Scientist: The target is a DUF2237 domain-containing protein, or possibly one domain of it, and the binder is a 70-residue minibinder.

Target: MKFILLLPIFSLIMSINANDDDKNVFGNPLEVCCTEPLTGFYRNGYCSTGPSDHGRHVVCATVTQEFLDHSKAVGNDLSTRRPEYNFPGLKHGDCWCLCVLRWKAALQRGIAPPVNLAATHQRALDVVPLETLQQYDNSTGFCQNRDECPDR

Starting binder: SLEEILKKFDKAVEQLADMGLTPKNMKKAIRKFIKENGVSAEVVEIMRQRYKKLGNERVANILRELLKEM

Structure prediction before any mutation:
């Protein structure tokens, strides 16, 4: 509504050209999310996306124990190690490129993990408003652990 | 039932994608799913058509390759 009229970033950015680098939610070059564990739909440490990434794994989040436990309970187990797939199992404080709908579902239950906005792809804005993501911003506070995040 | 296996497969694909599997490892996992659930070639073709319509070329291509093994 009024917020859409102020910053139509997503529609303008999407029309620029076909060979643009991946952009974050601010329209700047996408920053690395993490490499240990190595994350991303393309396994390159970036929350980059493309046509094959149907789930849009674009939200760079610092997972919490609460988020991991909930994810396991609803059938999206990210904590169990799967050596046959080179999946290490995530622990509290690891960062990971989350499916944007999974992050939104956690938000609706009051357990959304903190996000690194500079490492979160602009396609996240197709699903979640920027001001909502900014409420979970950990990029300035060394927020690898939810208990360590100031006023969060 | 067909509906039950399609829903189970869709959930499996979502979980595999959330773990960030490579195409090779995703194919390995989907092959295991097909074997463990006794999924027929006819149903795998239905799955392939569904994922092609969704625009999920990675999964659609995996299913096309697995059909050749059946």
């Amino acid at each position: 509504m009024k917020f859409i009229l102020l910053l139509p970033i997503f529609s303008l950015i999407m029309s620029i050209n076909a060979n643009d680098d991946d952009k974050n939610v601010f329209g700047n070059p996408l920053e690395v999310c993490c490499t240990e564990p190595l994350t991303g739909f393309y396994r390159n440490g970036y929350c980059s996306t493309g046509p094959s990434d149907h789930g849009r794994h674009v939200v760079c989040a610092t997972v919490t124990q609460e988020f991991l436990d909930h994810s396991k309970a609803v059938g999206n187990d990210l904590s169990t190690r799967r050596p046959e797939y080179n999946f290490p199992g995530l622990k509290h404080g690891d960062c990971w490129c989350l499916c944007v709908l999974r992050w939104k579902a956690a938000l609706q239950r009051g357990i959304a993990p903190p996000v690194n906005l500079a490492a979160t792809h602009q396609r996240a804005l197709d699903v979640v408003p920027l001001e909502t993501l900014q409420q979970y911003d950990n990029s300035t506070g060394f927020c690898q652990n939810r208990d360590e995040c100031p006023d969060r | 039932s067909l509906e039950e296996i399609l829903k189970k497969f869709d959930k499996a694909v979502e979980q595999l994608a959330d773990m960030g599997l490579t195409p090779k490892n995703m194919k390995k996992a989907i092959r295991k799913f097909i074997k463990e659930n006794g999924v027929s070639a006819e149903v795998v073709e239905i799955m392939r058509q569904r994922y092609k319509k969704l625009g999920n070329e990675r999964v659609a291509n995996i299913l096309r390759e697995l059909l050749k093994e059946m």

What is the site like?

Colleague: It is mostly loops, including target Thr39 to Arg43, Asn76 and Phe87. Strands contribute His57, Trp96 and Cys97, and helices add Tyr85 and Arg102. Every structure and outcome here is a computed prediction, with no laboratory measurement behind it.

Scientist: In the binder, Ala17's backbone hydrogen-bonds to target His57, and Leu21 rests against target Tyr85. Asp18 hydrogen-bonds to target His57, Asn76 and, through its backbone, Trp96, and forms a salt bridge with Arg102. Is A17L/D18L/L21Y predicted to bind more strongly than the parent sequence, or more weakly?

Colleague: Far more weakly, with no reliable placement on the target. Losing aspartate's polar bonds is a plausible cause, but the three mutations can't be separated.

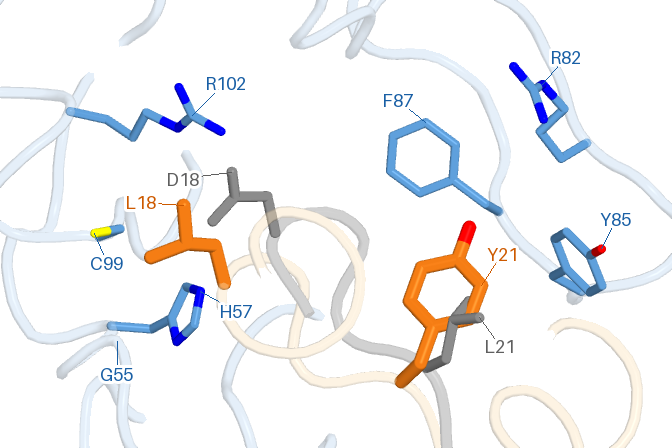
D18L and L21Y laid onto the parent's pose near target His57, Tyr85 and Arg102, with old side chains gray, new ones orange and target residues blue. Only one of the repeated predictions is pictured each time, with dashes for its possible hydrogen bonds; some don't hold up in repeat predictions, and the text doesn't count them.

Scientist: Binder Met19, in the first helix, lies against target Phe87. Tell me whether M19T affects predicted binding.

Colleague: It weakens greatly, and the pose becomes uncertain. Short, branched threonine probably can't reproduce methionine's reach to the ring.

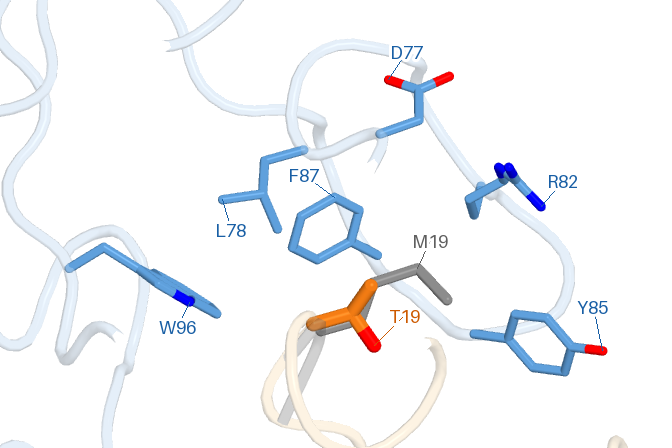
M19T with target Leu78, Tyr85, Phe87 and Trp96.

Scientist: Does M19Q, at that same contact with Phe87, reduce the expected affinity?

Colleague: Yes, sharply, and no dependable complex emerges. Glutamine is close to methionine in length, so its polar amide may be a poor match for this aromatic surface.

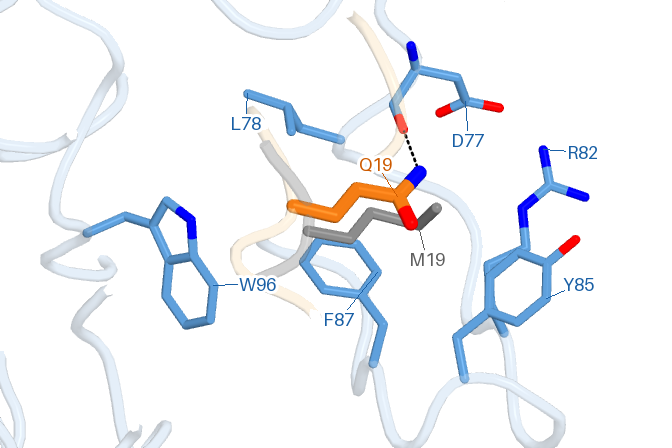
M19Q with target Leu78, Phe87 and Trp96.

Scientist: Binder Ala29, in the second helix, sits against target Tyr85. Is A29W predicted to outperform the parent sequence?

Colleague: No, it underperforms badly and has no settled pose. An indole probably needs more room than this close approach allows.

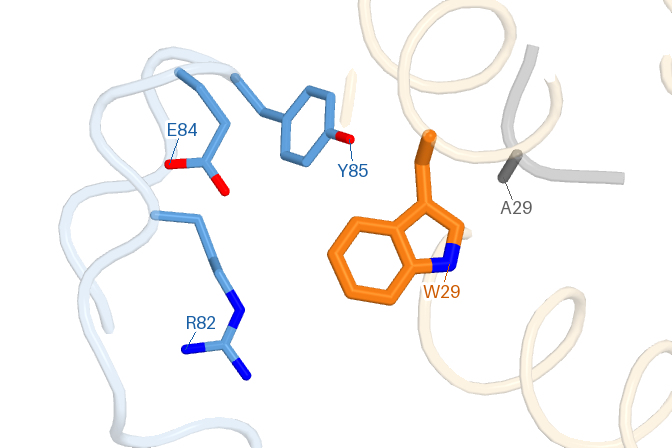
A29W beside target Arg82, Glu84 and Tyr85.

Scientist: Assess whether A17V damages modelled binding, given the binder alanine's backbone bond to target His57.

Colleague: It does, severely, leaving the binder's position unclear. Valine has the same backbone groups, so its branching may crowd the contact or unsettle the helix.

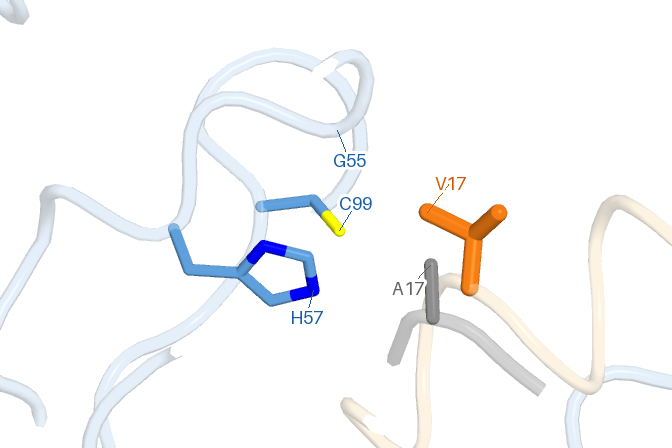
A17V near target Gly55, His57 and Cys99.

Scientist: Binder Glu14 forms a salt bridge with target Arg102, while Met19 and Ala29 meet target Phe87 and Tyr85. Is E14Y/M19I/A29R a stronger or weaker binder in the prediction?

Colleague: Much weaker, with no trustworthy arrangement. Other mutations at 19 and 29 are harmful alone, but the blame here can't be assigned.

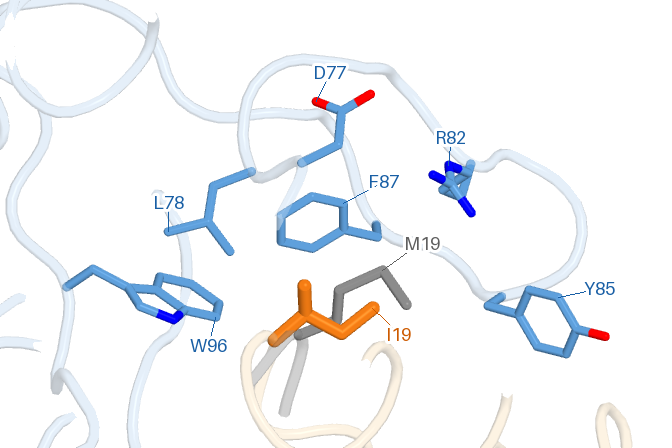
M19I with target Leu78, Phe87 and Trp96.

Scientist: Binder Asn25 leans on target Tyr85 and hydrogen-bonds to its backbone. Does N25A affect computed binding?

Colleague: It weakens markedly. Alanine still touches Tyr85 but loses the hydrogen bond, suggesting that the amide helps anchor the second helix.

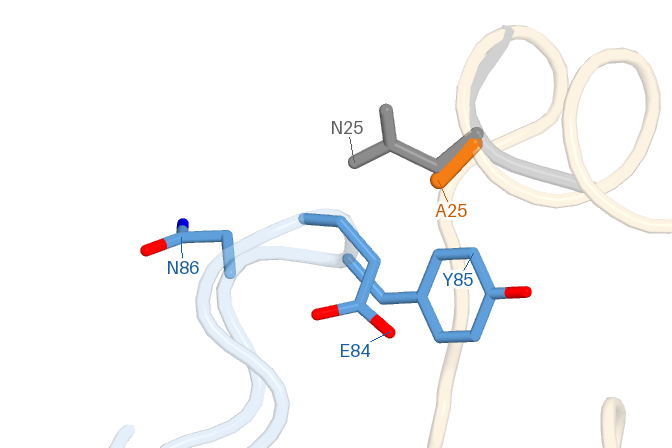
N25A beside target Glu84, Tyr85 and Asn86.

Scientist: Does E14F, replacing the binder glutamate that pairs with target Arg102, reduce predicted affinity?

Colleague: Yes, greatly. The salt bridge disappears and the ring settles against target Cys99. A bulky hydrophobe may be ill suited to this spot beside an arginine.

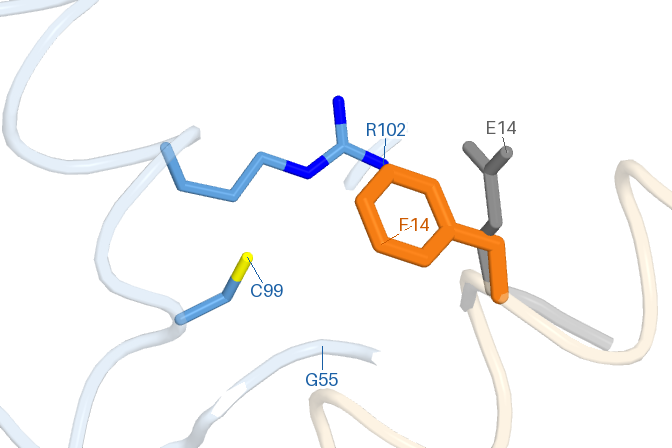
E14F near target Cys99 and Arg102.

Scientist: Binder Leu16 grazes target Tyr85, Met19 meets target Phe87, and binder Glu57 brushes target Ser52. Is L16H/M19Q/E57T expected to outperform the parent sequence?

Colleague: No, it falls far short and finds no convincing pose. M19Q does that alone, so we learn little about the other two mutations.

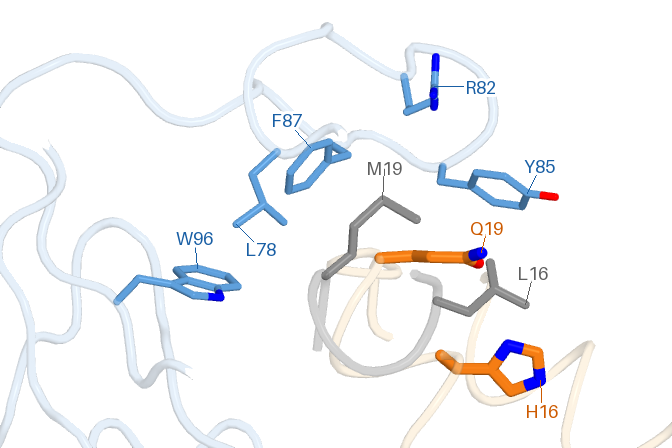
M19Q and L16H near target Tyr85, Phe87 and Trp96.

Scientist: Assess whether E14Q damages predicted binding at the salt bridge with target Arg102.

Colleague: It doesn't; binding is about the same, and the parent sequence stays. Glutamine only skims target His57, Cys99 and Arg102. The salt bridge therefore looks dispensable, and phenylalanine's problem is more likely its shape or lack of polarity.

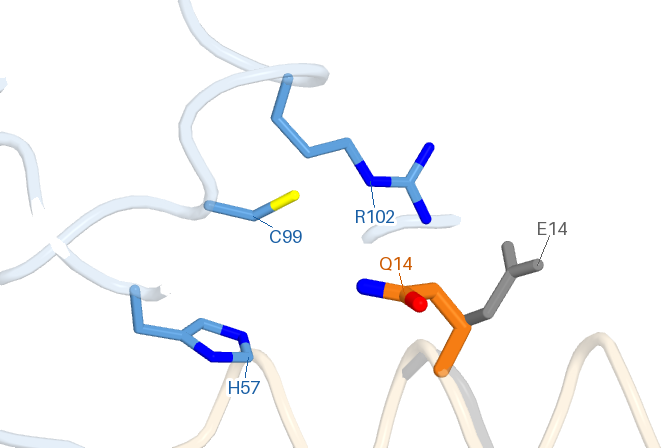
E14Q with target His57, Cys99 and Arg102.

Scientist: Back to binder Met19 against target Phe87. Is M19Y modelled as stronger or weaker than the parent sequence?

Colleague: Far weaker, without a credible docking position. Together with threonine and glutamine, this suggests the spot needs a side chain that is long, flexible and nonpolar all at once.

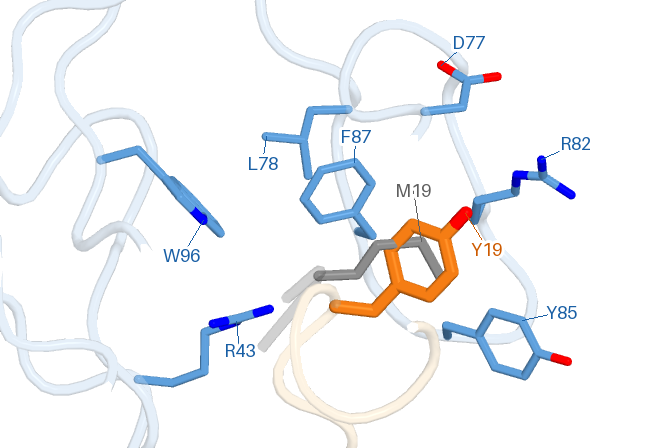
M19Y with target Tyr85, Phe87 and Trp96.

Scientist: Binder Leu16 lightly contacts target Tyr85, Met19 meets Phe87, and Ala29 rests on Tyr85. Tell me whether L16F/M19R/A29V affects predicted binding.

Colleague: It drops steeply, and the placement is unresolved. A charge among aromatic rings or crowding around Tyr85 could be responsible, but neither is isolated.

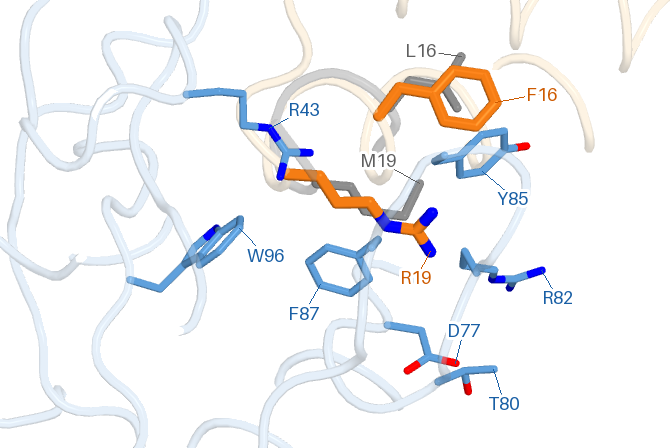
M19R and L16F near target Arg82, Tyr85 and Phe87.

Scientist: Binder Gly20, in the loop after the first helix, makes a backbone hydrogen bond to target Arg43. Does G20H reduce the expected affinity?

Colleague: No, it increases, and this variant becomes the parent sequence. The backbone bond remains, and histidine nestles among target Thr39, Gly40, Phe41, His57, Trp96 and Cys97. It hydrogen-bonds to Thr39 and to the backbones of Gly40 and Cys97. The imidazole apparently fills a pocket that glycine leaves empty while satisfying its polar groups.

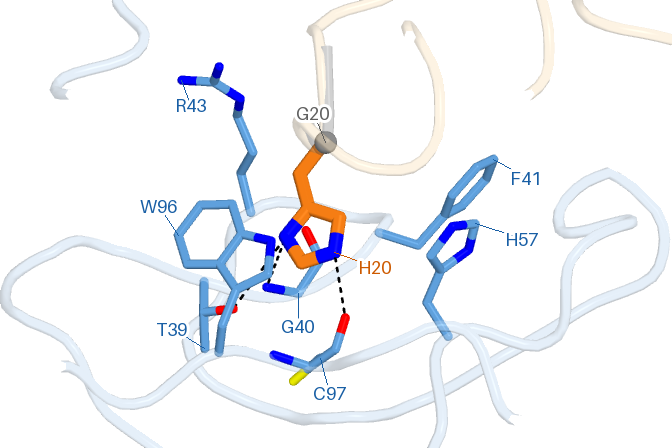
G20H with target Thr39, Gly40, Phe41, His57, Trp96 and Cys97.

Scientist: Binder Asp18 still bonds to target His57, Asn76, Trp96 and Arg102. With His20 in place, is D18L predicted to outperform the parent sequence?

Colleague: No, it does far worse. Leucine keeps the backbone bond to Trp96 and lies against Asn76, and binder Met19 gains contact with target Arg82. But the side-chain hydrogen bonds and salt bridge vanish, and nonpolar contact seems a poor substitute.

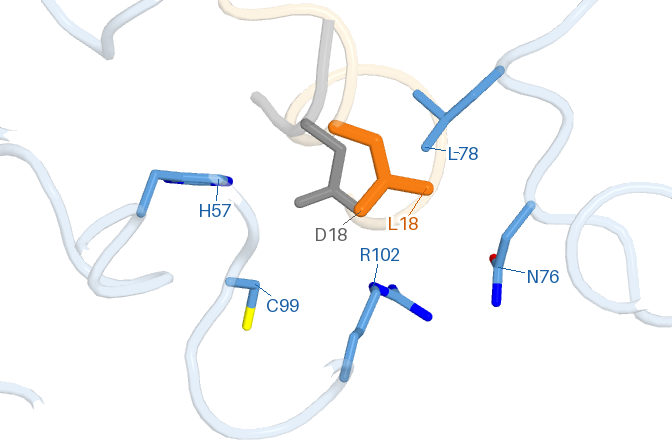
D18L with target His57, Asn76 and Arg102.

Scientist: Binder Ala29 touches target Tyr85, Met47 in the third helix has no consistent target contact, and loop residue Asn56 lies against target His54. Assess whether A29G/M47R/N56D damages computed binding.

Colleague: It doesn't; binding improves, and all three mutations join His20 in the parent sequence. Gly29 only grazes Tyr85, while binder Leu16 and Lys28 now press against it. Asp56 contacts target Ser52 as well as His54, Arg47 makes no lasting contact, and His20 loses its backbone bond to target Arg43. Glycine may let Tyr85 settle among its neighbours, or aspartate may suit the polar loop, but no single mutation can take the credit.

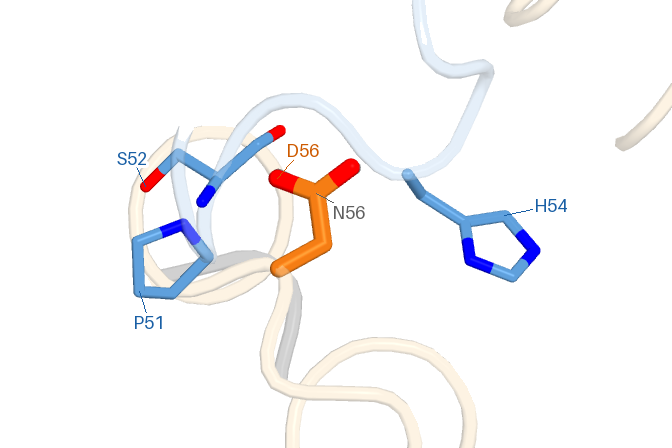
N56D beside target Pro51, Ser52 and His54.

Scientist: Binder His20 occupies its pocket, bonding to target Thr39, Gly40 and Cys97. Is H20Y predicted to be stronger or weaker than the parent sequence?

Colleague: Much weaker. Tyrosine touches the same pocket residues and keeps the Cys97 bond, but loses those to Thr39 and Gly40. Binder Gly55 gains a backbone bond to target Ser52, while binder Asp18, Thr22 and Lys28 lose packing against target Asn76, Arg43 and Tyr85, respectively. The larger ring probably shifts the binder and can't match histidine's hydrogen bonding.

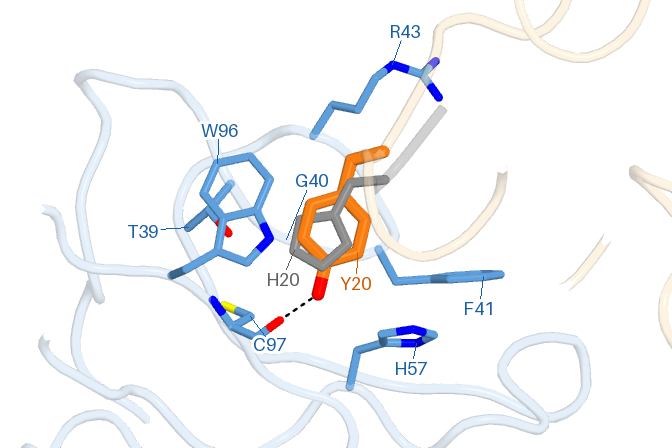
H20Y with target Thr39, Gly40, Trp96 and Cys97.

Scientist: Binder Asp18 holds its polar network around target Arg102, Leu21 touches target Tyr85 and bonds through its backbone to Arg43, and Asp56 meets target Ser52 and His54. Does D18H/L21W/D56T affect modelled binding?

Colleague: It weakens drastically, and no pose is well supported. Losing the carboxylate at 18 would fit the D18L result, though the other mutations may contribute.

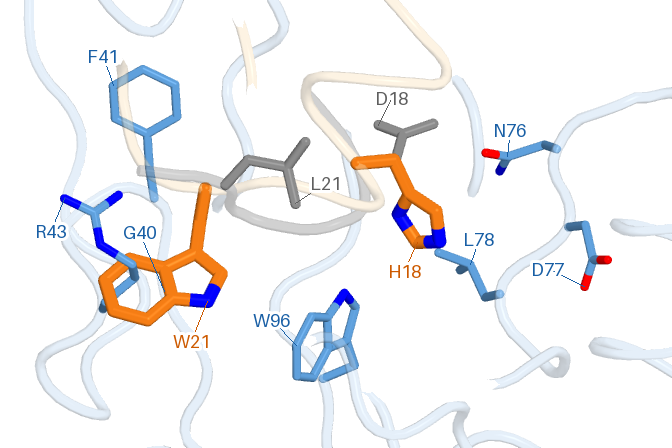
D18H and L21W laid onto the parent's pose near target Phe41, Arg43, Asn76 and Trp96.

Scientist: Which design comes out best overall?

Colleague: G20H/A29G/M47R/N56D, which has a confidently modelled interface and is predicted to bind far better than the start.

Its sequence is: SLEEILKKFDKAVEQLADMHLTPKNMKKGIRKFIKENGVSAEVVEIRRQRYKKLGDERVANILRELLKEM

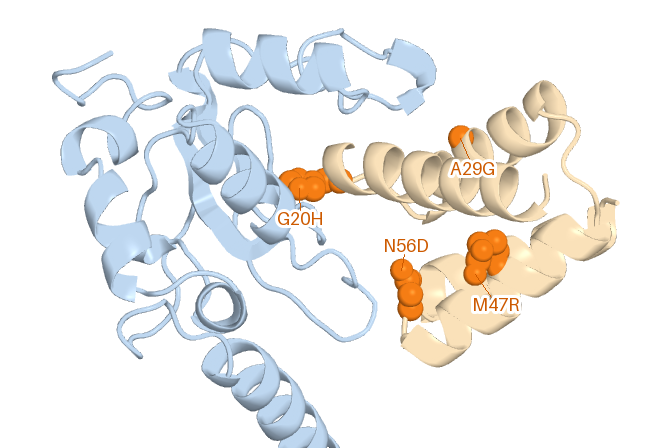
The final complex, with the target pale blue, the binder pale orange and side chains that differ from the start as orange spheres.

Scientist: What does this target want from a binder?

Colleague: The predictions favor an interface centred on binder positions 18 to 20. Aspartate at 18 engages target His57, Asn76 and Arg102. Flexible, nonpolar methionine at 19 meets target Tyr85 and Phe87. Histidine at 20 both fills and hydrogen-bonds within the pocket by target Thr39 and Trp96.

Around that core, they favor asparagine at 25 to hold the backbone of target Tyr85, small residues at 17 and 29, and glutamate or glutamine at 14. Gly29, Arg47 and Asp56 are supported only as a set. They disfavor replacing Met19, trading the polar bonds at 18 or 25 for nonpolar contact, branching at 17, and putting phenylalanine at 14, tyrosine at 20 or tryptophan at 29.